Nanobody substitutions against a Chloroflexota antibiotic biosynthesis monooxygenase

The target was an antibiotic biosynthesis monooxygenase from a Chloroflexota bacterium, or possibly one domain of it.

Target sequence: METVAIVLSVGEDRVDEFEQGFREHELPVWQDLSGRGVLVRASLSRLAITFQRTPDATEYLVIAVFADSEGHHQHDSHPGFQAWNTLADAYQVREPLAFGGETILRVDA

Starting nanobody, numbered sequentially along the chain: QVQLVESGGGLVQAGGSLRLSCAASGAGSNFYVMTWFRQAPGKEREFVAAVGKLLGTTTYLPSVKGRFTISRDNAKNTVYLQMSSLKPEDTAVYYCGGNQGYLFQLPSHIHYWGQGTQVTVSS

In silico complex, binder last:
Amino acid sequence: METVAIVLSVGEDRVDEFEQGFREHELPVWQDLSGRGVLVRASLSRLAITFQRTPDATEYLVIAVFADSEGHHQHDSHPGFQAWNTLADAYQVREPLAFGGETILRVDA
Amino acid sequence: QVQLVESGGGLVQAGGSLRLSCAASGAGSNFYVMTWFRQAPGKEREFVAAVGKLLGTTTYLPSVKGRFTISRDNAKNTVYLQMSSLKPEDTAVYYCGGNQGYLFQLPSHIHYWGQGTQVTVSS
Repeated sequence: METVAIVLSVGEDRVDEFEQGFREHELPVWQDLSGRGVLVRASLSRLAITFQRTPDATEYLVIAVFADSEGHHQHDSHPGFQAWNTLADAYQVREPLAFGGETILRVDA
Repeated sequence: QVQLVESGGGLVQAGGSLRLSCAASGAGSNFYVMTWFRQAPGKEREFVAAVGKLLGTTTYLPSVKGRFTISRDNAKNTVYLQMSSLKPEDTAVYYCGGNQGYLFQLPSHIHYWGQGTQVTVSS
């Protein structure tokens, strides 16, 4: 099991377009991969609590948990993600900060 | 099909310089991050440098920071590695890597590889 965390920084004037585009383009990719047992869970959260902020941006936390260490590769090569990633360039004010690692402890509700 | 073609390798004396180039082509080759890795005989392929598309943000292996400079020309879809103050321990096959996602520090993160170019640094 592998957890991937990504911080996305979006221009303040592009927030609605970004969230709409994410819903239309990336959410279906998550649904497809979940249906195949590749994606265990994923979320897009608007960051409100942070020690540091990017000026003039709204930041988001993406959490994705994959069943194994190949899951993020399958997500990243998915045609839907590649198309979304191309569109999302216009909204982002910096490169995404990305982290990944083996999930060694978890609790589920 | 995505193709990555490296060039610029060769034999150089310690303290010398080389400039590597990697031209990317084909549908899906507009990579968010472009990278260089290297592999010395009997060792695993190791990360050397990466450069982002949007701001040109760079990341380096600590042992090459200050000696190597990665850059990219988005119009030519080409990444460069300027290597200076070369040492015998820099001897390796250097691979260009193209990544369709945001993780890039391990070989398993890289979706497309070039065939590699040999760099040999003699003492």

All structures here were modeled, so every effect on binding is a prediction rather than a measurement.

The first mutant changed the binder's L to M at position 55 in CDR2 and L to F at position 103 in CDR3. Computed binding stayed about level, and the starting design was kept. L55 had packed against target R94 and E95, and L103 against target V4, H72, A98 and F99. The mutant could not be placed reliably, so its contacts were unknown.

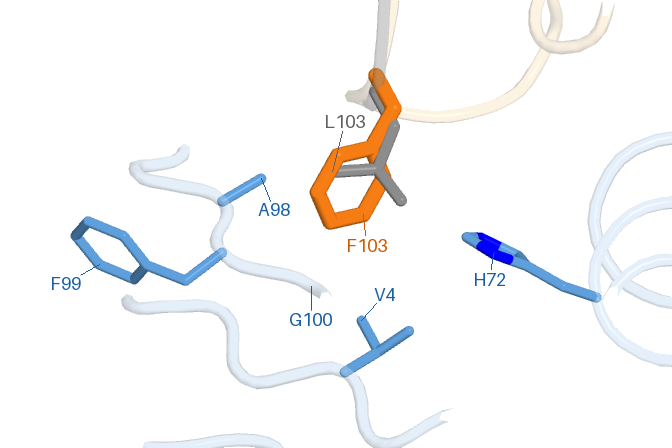
L to F at position 103 near target V4, H72, A98 and F99, with the old side chain gray, the new one orange and target residues blue. Only one of the repeated predictions is pictured each time, with dashes for its possible hydrogen bonds; the text counts only contacts that most of the models share.

G to L at position 52 in CDR2, with S to G at position 108 in CDR3, also left predicted binding about the same. The leucine packed on target E95, which glycine had only grazed, while position 108 lost its faint contact with target H73. Binder H111 gained a hydrogen bond to H73, but bonds to target E95 and Q82 disappeared, perhaps cancelling the gains.

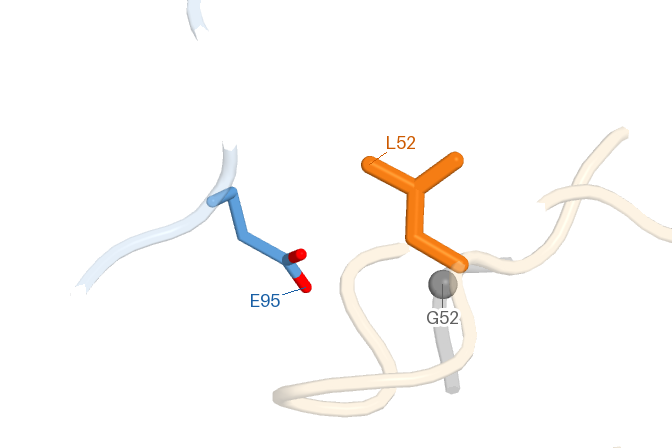
G to L at position 52 beside target E95.

Combining G to P at position 52 with G to K at position 101 in CDR3 was predicted to impair binding. G52 had lightly touched target E95, and G101 target D76 and F81. No dependable pose emerged, but a rigid proline or a long, charged lysine may have fitted poorly where glycine had sat.

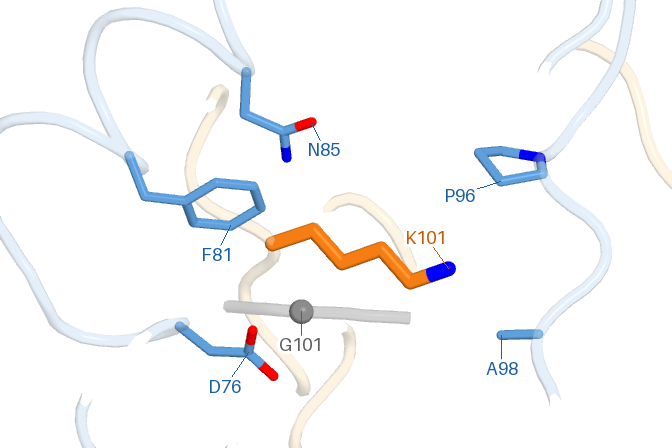
G to K at position 101, overlaid on the earlier design's pose near target D76 and F81.

The next mutant carried K to Y at position 53 and T to Y at position 57, both in CDR2, and computed binding went down. K53 had formed a salt bridge with target D89, and T57 a hydrogen bond with target E95. The new contacts were uncertain, but a neutral tyrosine cannot replace lysine's charge, a plausible cost on this acidic patch.

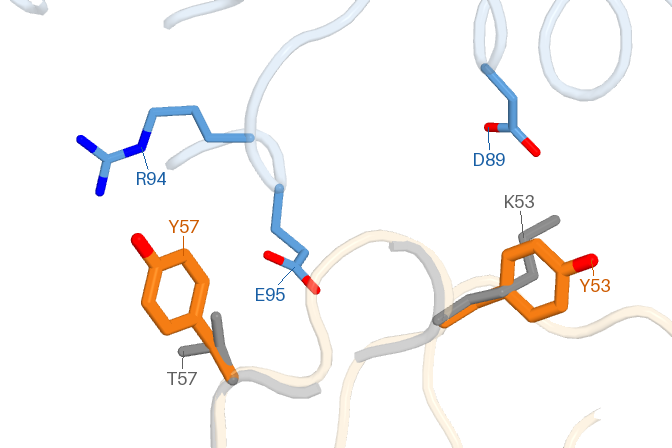
K to Y at position 53 and T to Y at position 57, overlaid on the earlier pose near target D89, R94 and E95.

On its own, L to M at position 55 made little difference to predicted binding. Methionine kept the packing on target R94 and the backbone hydrogen bond to target E95, though it no longer packed on E95. A backbone bond needs no particular side chain, which may explain the tolerance.

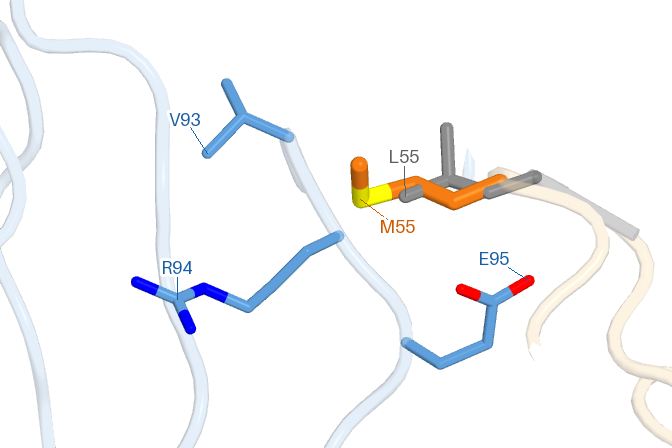
L to M at position 55 with target V93, R94 and E95.

In CDR3, L to Y at position 103 together with I to V at position 110 was predicted to diminish binding. L103 had occupied the largely nonpolar patch around target V4, A98 and F99, whereas I110 had only brushed target H73. Burying a tyrosine hydroxyl in that patch could be costly, but there was no trustworthy pose to confirm it.

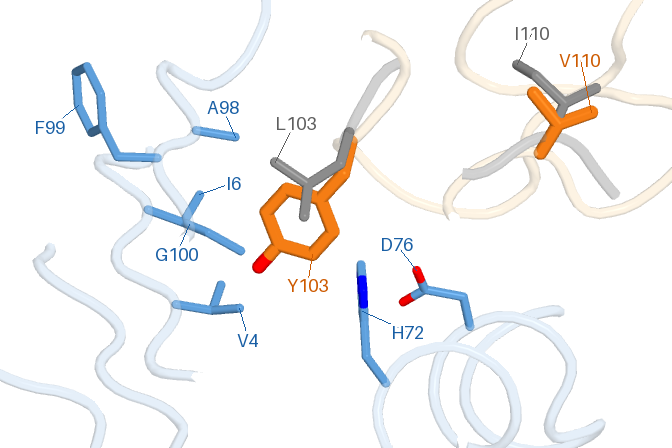
L to Y at position 103 and I to V at position 110, with target V4, H72, A98 and F99.

With L to I at position 54 in CDR2 and Q to N at position 100 in CDR3, computed binding held roughly steady. Isoleucine kept its contacts with target E95 and packed on target R94 instead of D89. Binder position 100 traded a hydrogen bond to target Q82 for a backbone bond to target N85. These conservative substitutions seemed to exchange contacts of similar worth.

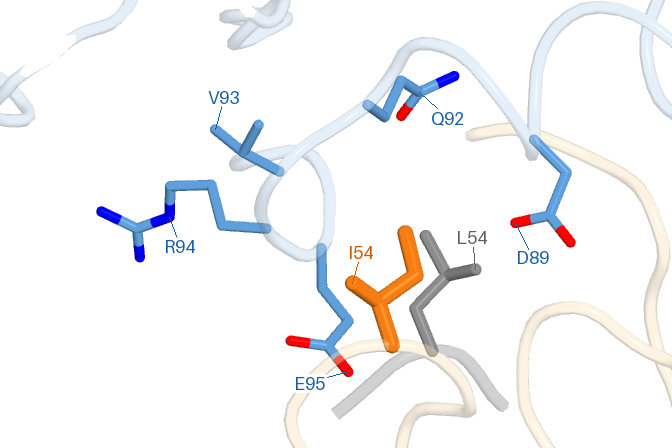
L to I at position 54 among target D89, R94 and E95.

Changing Y to R at position 102 in CDR3 and L to N at position 103 was predicted to impair binding. Y102 had packed on target I6, F81, N85 and P96 and hydrogen-bonded to N85. The mutant's placement was unclear, but charged and polar side chains probably suited the mostly hydrophobic surface under these two positions poorly.

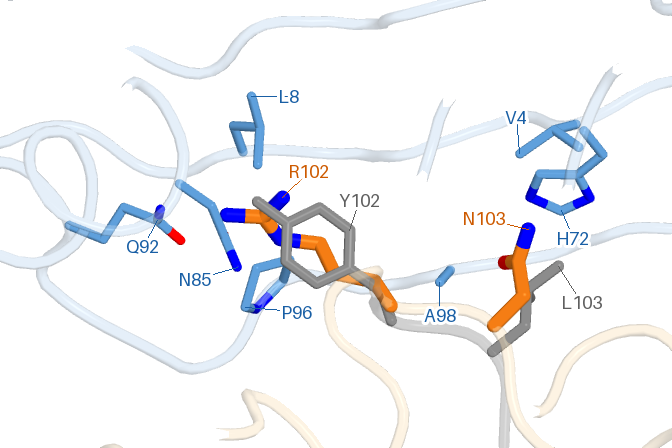
Y to R at position 102 and L to N at position 103, near target V4, H72, N85 and P96.

S to L at position 29 in CDR1 and G to S at position 56 in CDR2 had no clear effect on computed binding. Neither residue at position 29 made lasting contact with the target, and serine at position 56 preserved the backbone hydrogen bond to target E95.

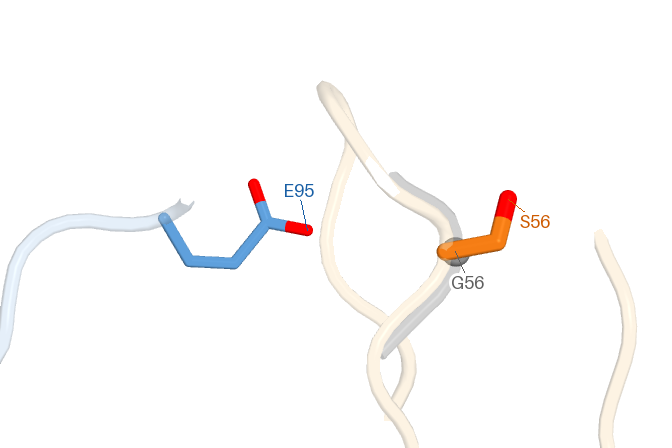
G to S at position 56 next to target E95.

After L to H at position 55 and Y to K at position 102, computed binding went down. The model gave no reliable view of what replaced their packing on the target. Losing the aromatic ring against target I6 and P96 was a likely cause, although the histidine's share could not be separated.

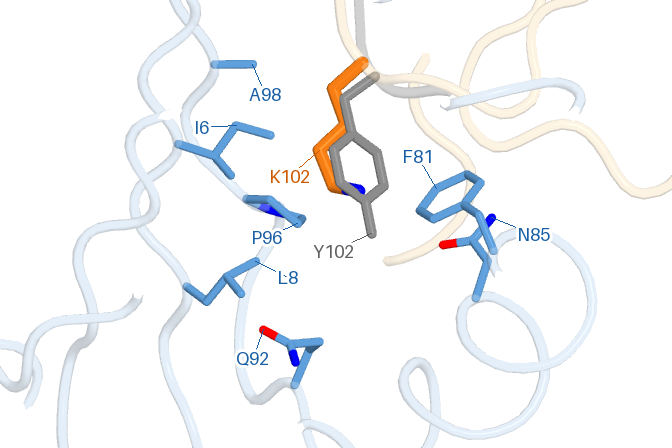
Y to K at position 102 with target I6, F81, N85 and P96.

A mutant with Y to F at position 32 in CDR1 and Y to F at position 102 was predicted to bind about as well as the start. Removing the hydroxyls cost hydrogen bonds to target D89, Q92 and N85. Yet binder F32 still packed on target N85 and D89, and F102 on target I6, N85 and P96, suggesting that those bonds were dispensable while the packing remained.

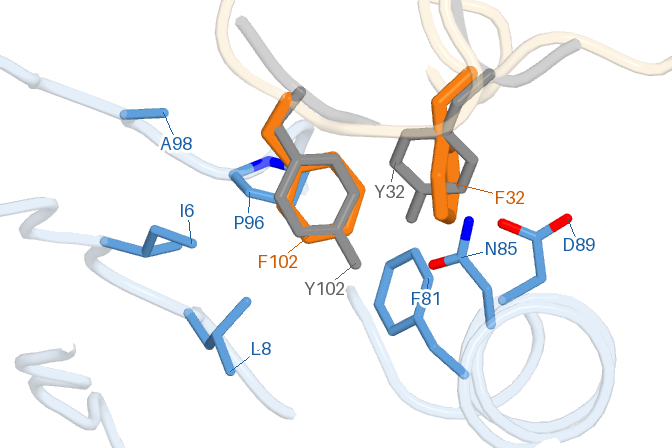
Y to F at positions 32 and 102, with target I6, N85, D89 and P96.

The single substitution K to N at position 53 was predicted to diminish binding. Asparagine is short and neutral and cannot form the salt bridge to target D89. Although its pose was unresolved, this result and the earlier tyrosine mutant both pointed to a need for the positive charge.

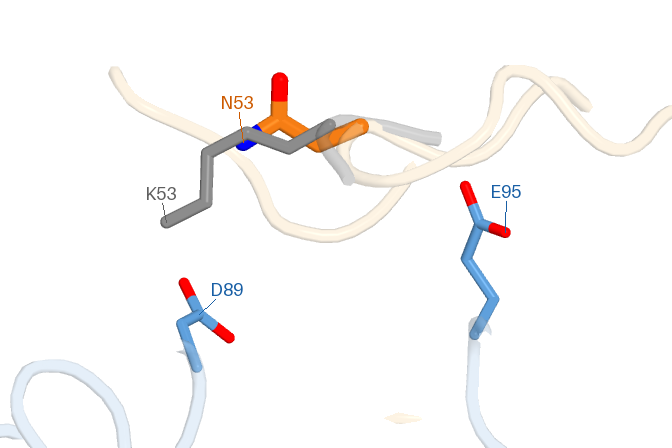
K to N at position 53 near target D89 and E95.

When G to P at position 101 accompanied Y to Q at position 102, computed binding fell. No convincing pose was found. Proline may have distorted the loop beside target D76 and F81, and glutamine lacked the ring that had covered target I6 and P96.

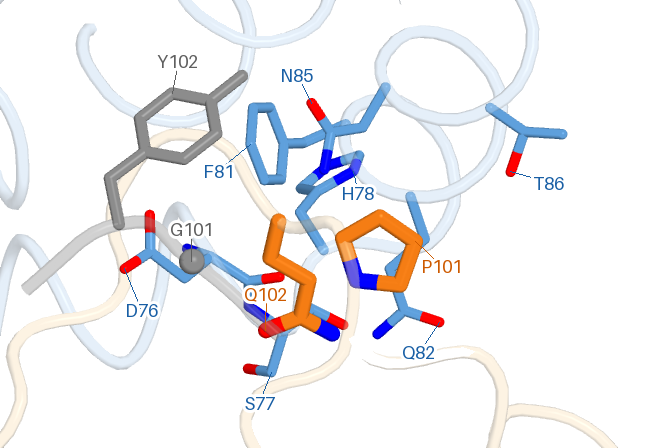
G to P at position 101 and Y to Q at position 102, overlaid on the earlier pose near target D76, F81 and N85.

L to Q at position 55 left predicted binding essentially unchanged, and the start remained the best design so far. Glutamine retained the packing on target R94 and the backbone bond to target E95, and added a hydrogen bond to the backbone of target V93. That bond may have offset the lost packing on E95.

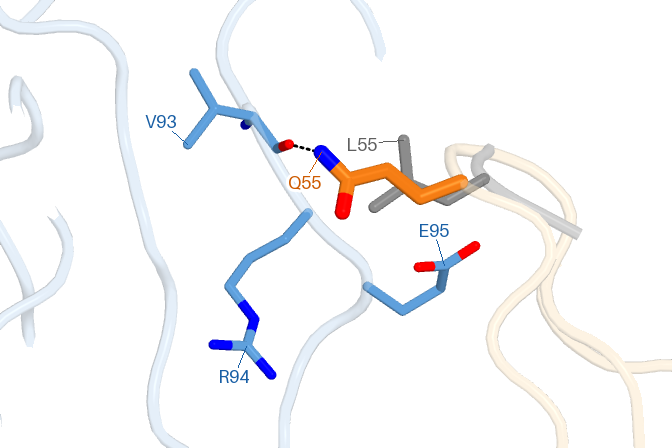
L to Q at position 55 beside target V93, R94 and E95.

Pairing G to M at position 52 with L to F at position 103 was predicted to improve binding, and both substitutions were carried forward. Methionine packed on target E95, while phenylalanine kept leucine's partners and also reached target G100. The larger side chains may have filled space well enough to outweigh losses elsewhere, including binder L54's backbone bond to E95 and binder Y102's packing on target F81 and N85. Neither substitution was tested alone.

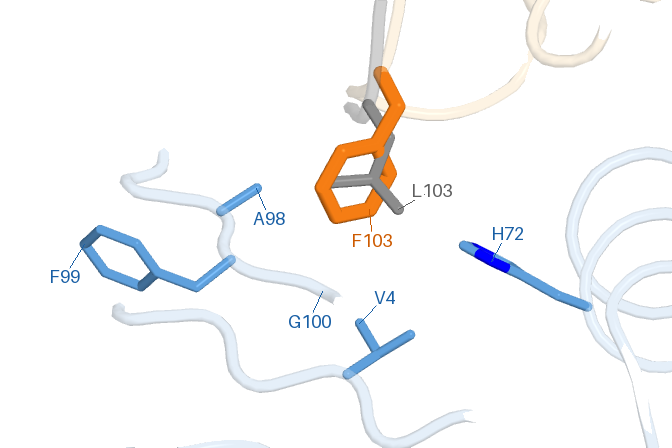
L to F at position 103 with target V4, H72, A98, F99 and G100.

On that new background, M to G at position 52 plus Y to M at position 102 sent computed binding sharply down. M52 had packed on target E95, and Y102 on target I6, P96 and A98. The new contacts could not be established, but removing a side chain from one loop and a ring from another may have loosened both.

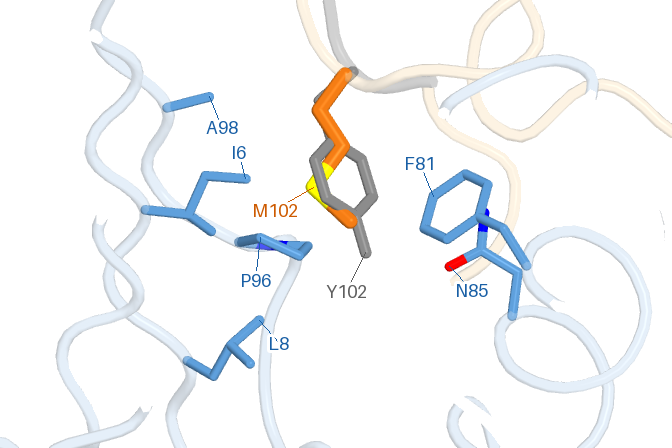
Y to M at position 102 near target I6, N85, P96 and A98.

Y to N at position 32 with L to M at position 55 was predicted to boost binding, and this mutant became the best design so far. Position 32 exchanged packing on target P96 for a hydrogen bond to target N85. Methionine kept leucine's contacts and extended to target V93, and binder T57 gained packing on target E95. The methionine alone had been neutral in the starting design, so the gain could reflect the asparagine, the changed background or the combination.

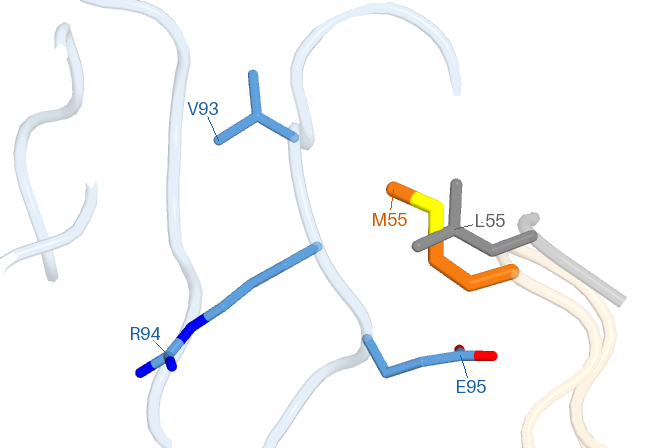
L to M at position 55 alongside target V93, R94 and E95.

M to L at position 52 was predicted to impair binding. Both side chains packed on target E95, and packing on target D76 merely passed from binder Q100 to binder H111. The contacts did not explain the drop, and methionine was retained.

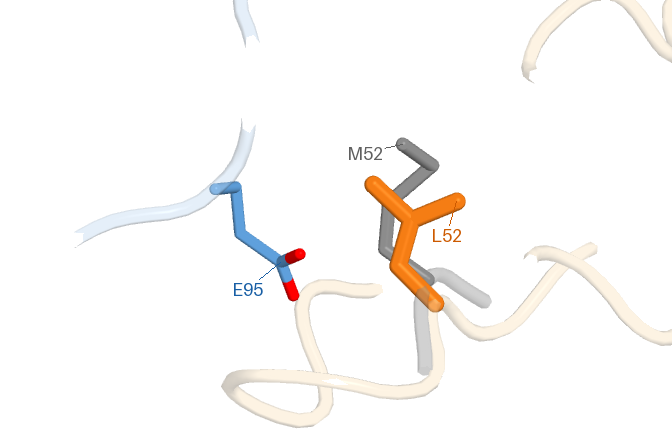
M to L at position 52 beside target E95.

With I to V at position 110 alone, computed binding went up, and the substitution was kept. Valine only grazed target H73, where isoleucine had made no steady contact, so the effect was probably indirect. Binder K53 and H111 gained packing on target D89 and S77, respectively, while binder Q100 and Y102 lost it on target D76 and A98. This hinted that tyrosine at position 103 had been the liability in the earlier pairing with valine, though the background differed.

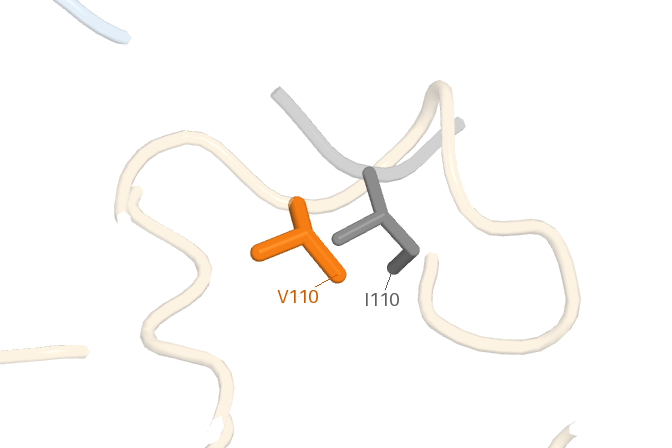
I to V at position 110, with no target residue close enough to be drawn.

That last mutant was the best design overall, predicted to bind far better than the start, with moderate confidence in its modeled interface. It carried Y to N at position 32, G to M at position 52, L to M at position 55, L to F at position 103 and I to V at position 110.

Final sequence: QVQLVESGGGLVQAGGSLRLSCAASGAGSNFNVMTWFRQAPGKEREFVAAVMKLMGTTTYLPSVKGRFTISRDNAKNTVYLQMSSLKPEDTAVYYCGGNQGYFFQLPSHVHYWGQGTQVTVSS

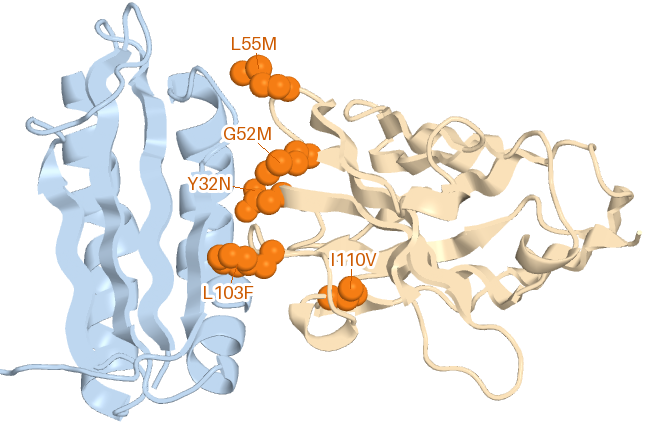
The final complex, with the target pale blue, the binder pale orange and the side chains that differ from the start as orange spheres.

Overall, the predictions favored a binder that covered the target's hydrophobic surface with CDR3 and met its acidic residues with CDR2. In CDR3, that meant an aromatic ring at position 102 against target I6 and P96, and a nonpolar side chain at position 103, phenylalanine in the best design, against target V4, H72, A98 and F99. In CDR2, it meant lysine at position 53 for target D89, methionine over leucine at position 52, and hydrogen bonds from positions 55 to 57 to target E95. Position 55 tolerated leucine, methionine or glutamine. Asparagine at position 32, bonded to target N85, and valine at position 110 completed the favored design.

The predictions argued against removing the charge at binder position 53. On the less certain evidence of paired substitutions, they also disfavored nonaromatic residues at position 102, polar groups at position 103, tyrosine at position 57, proline at position 52, and proline or lysine in place of the glycine at position 101.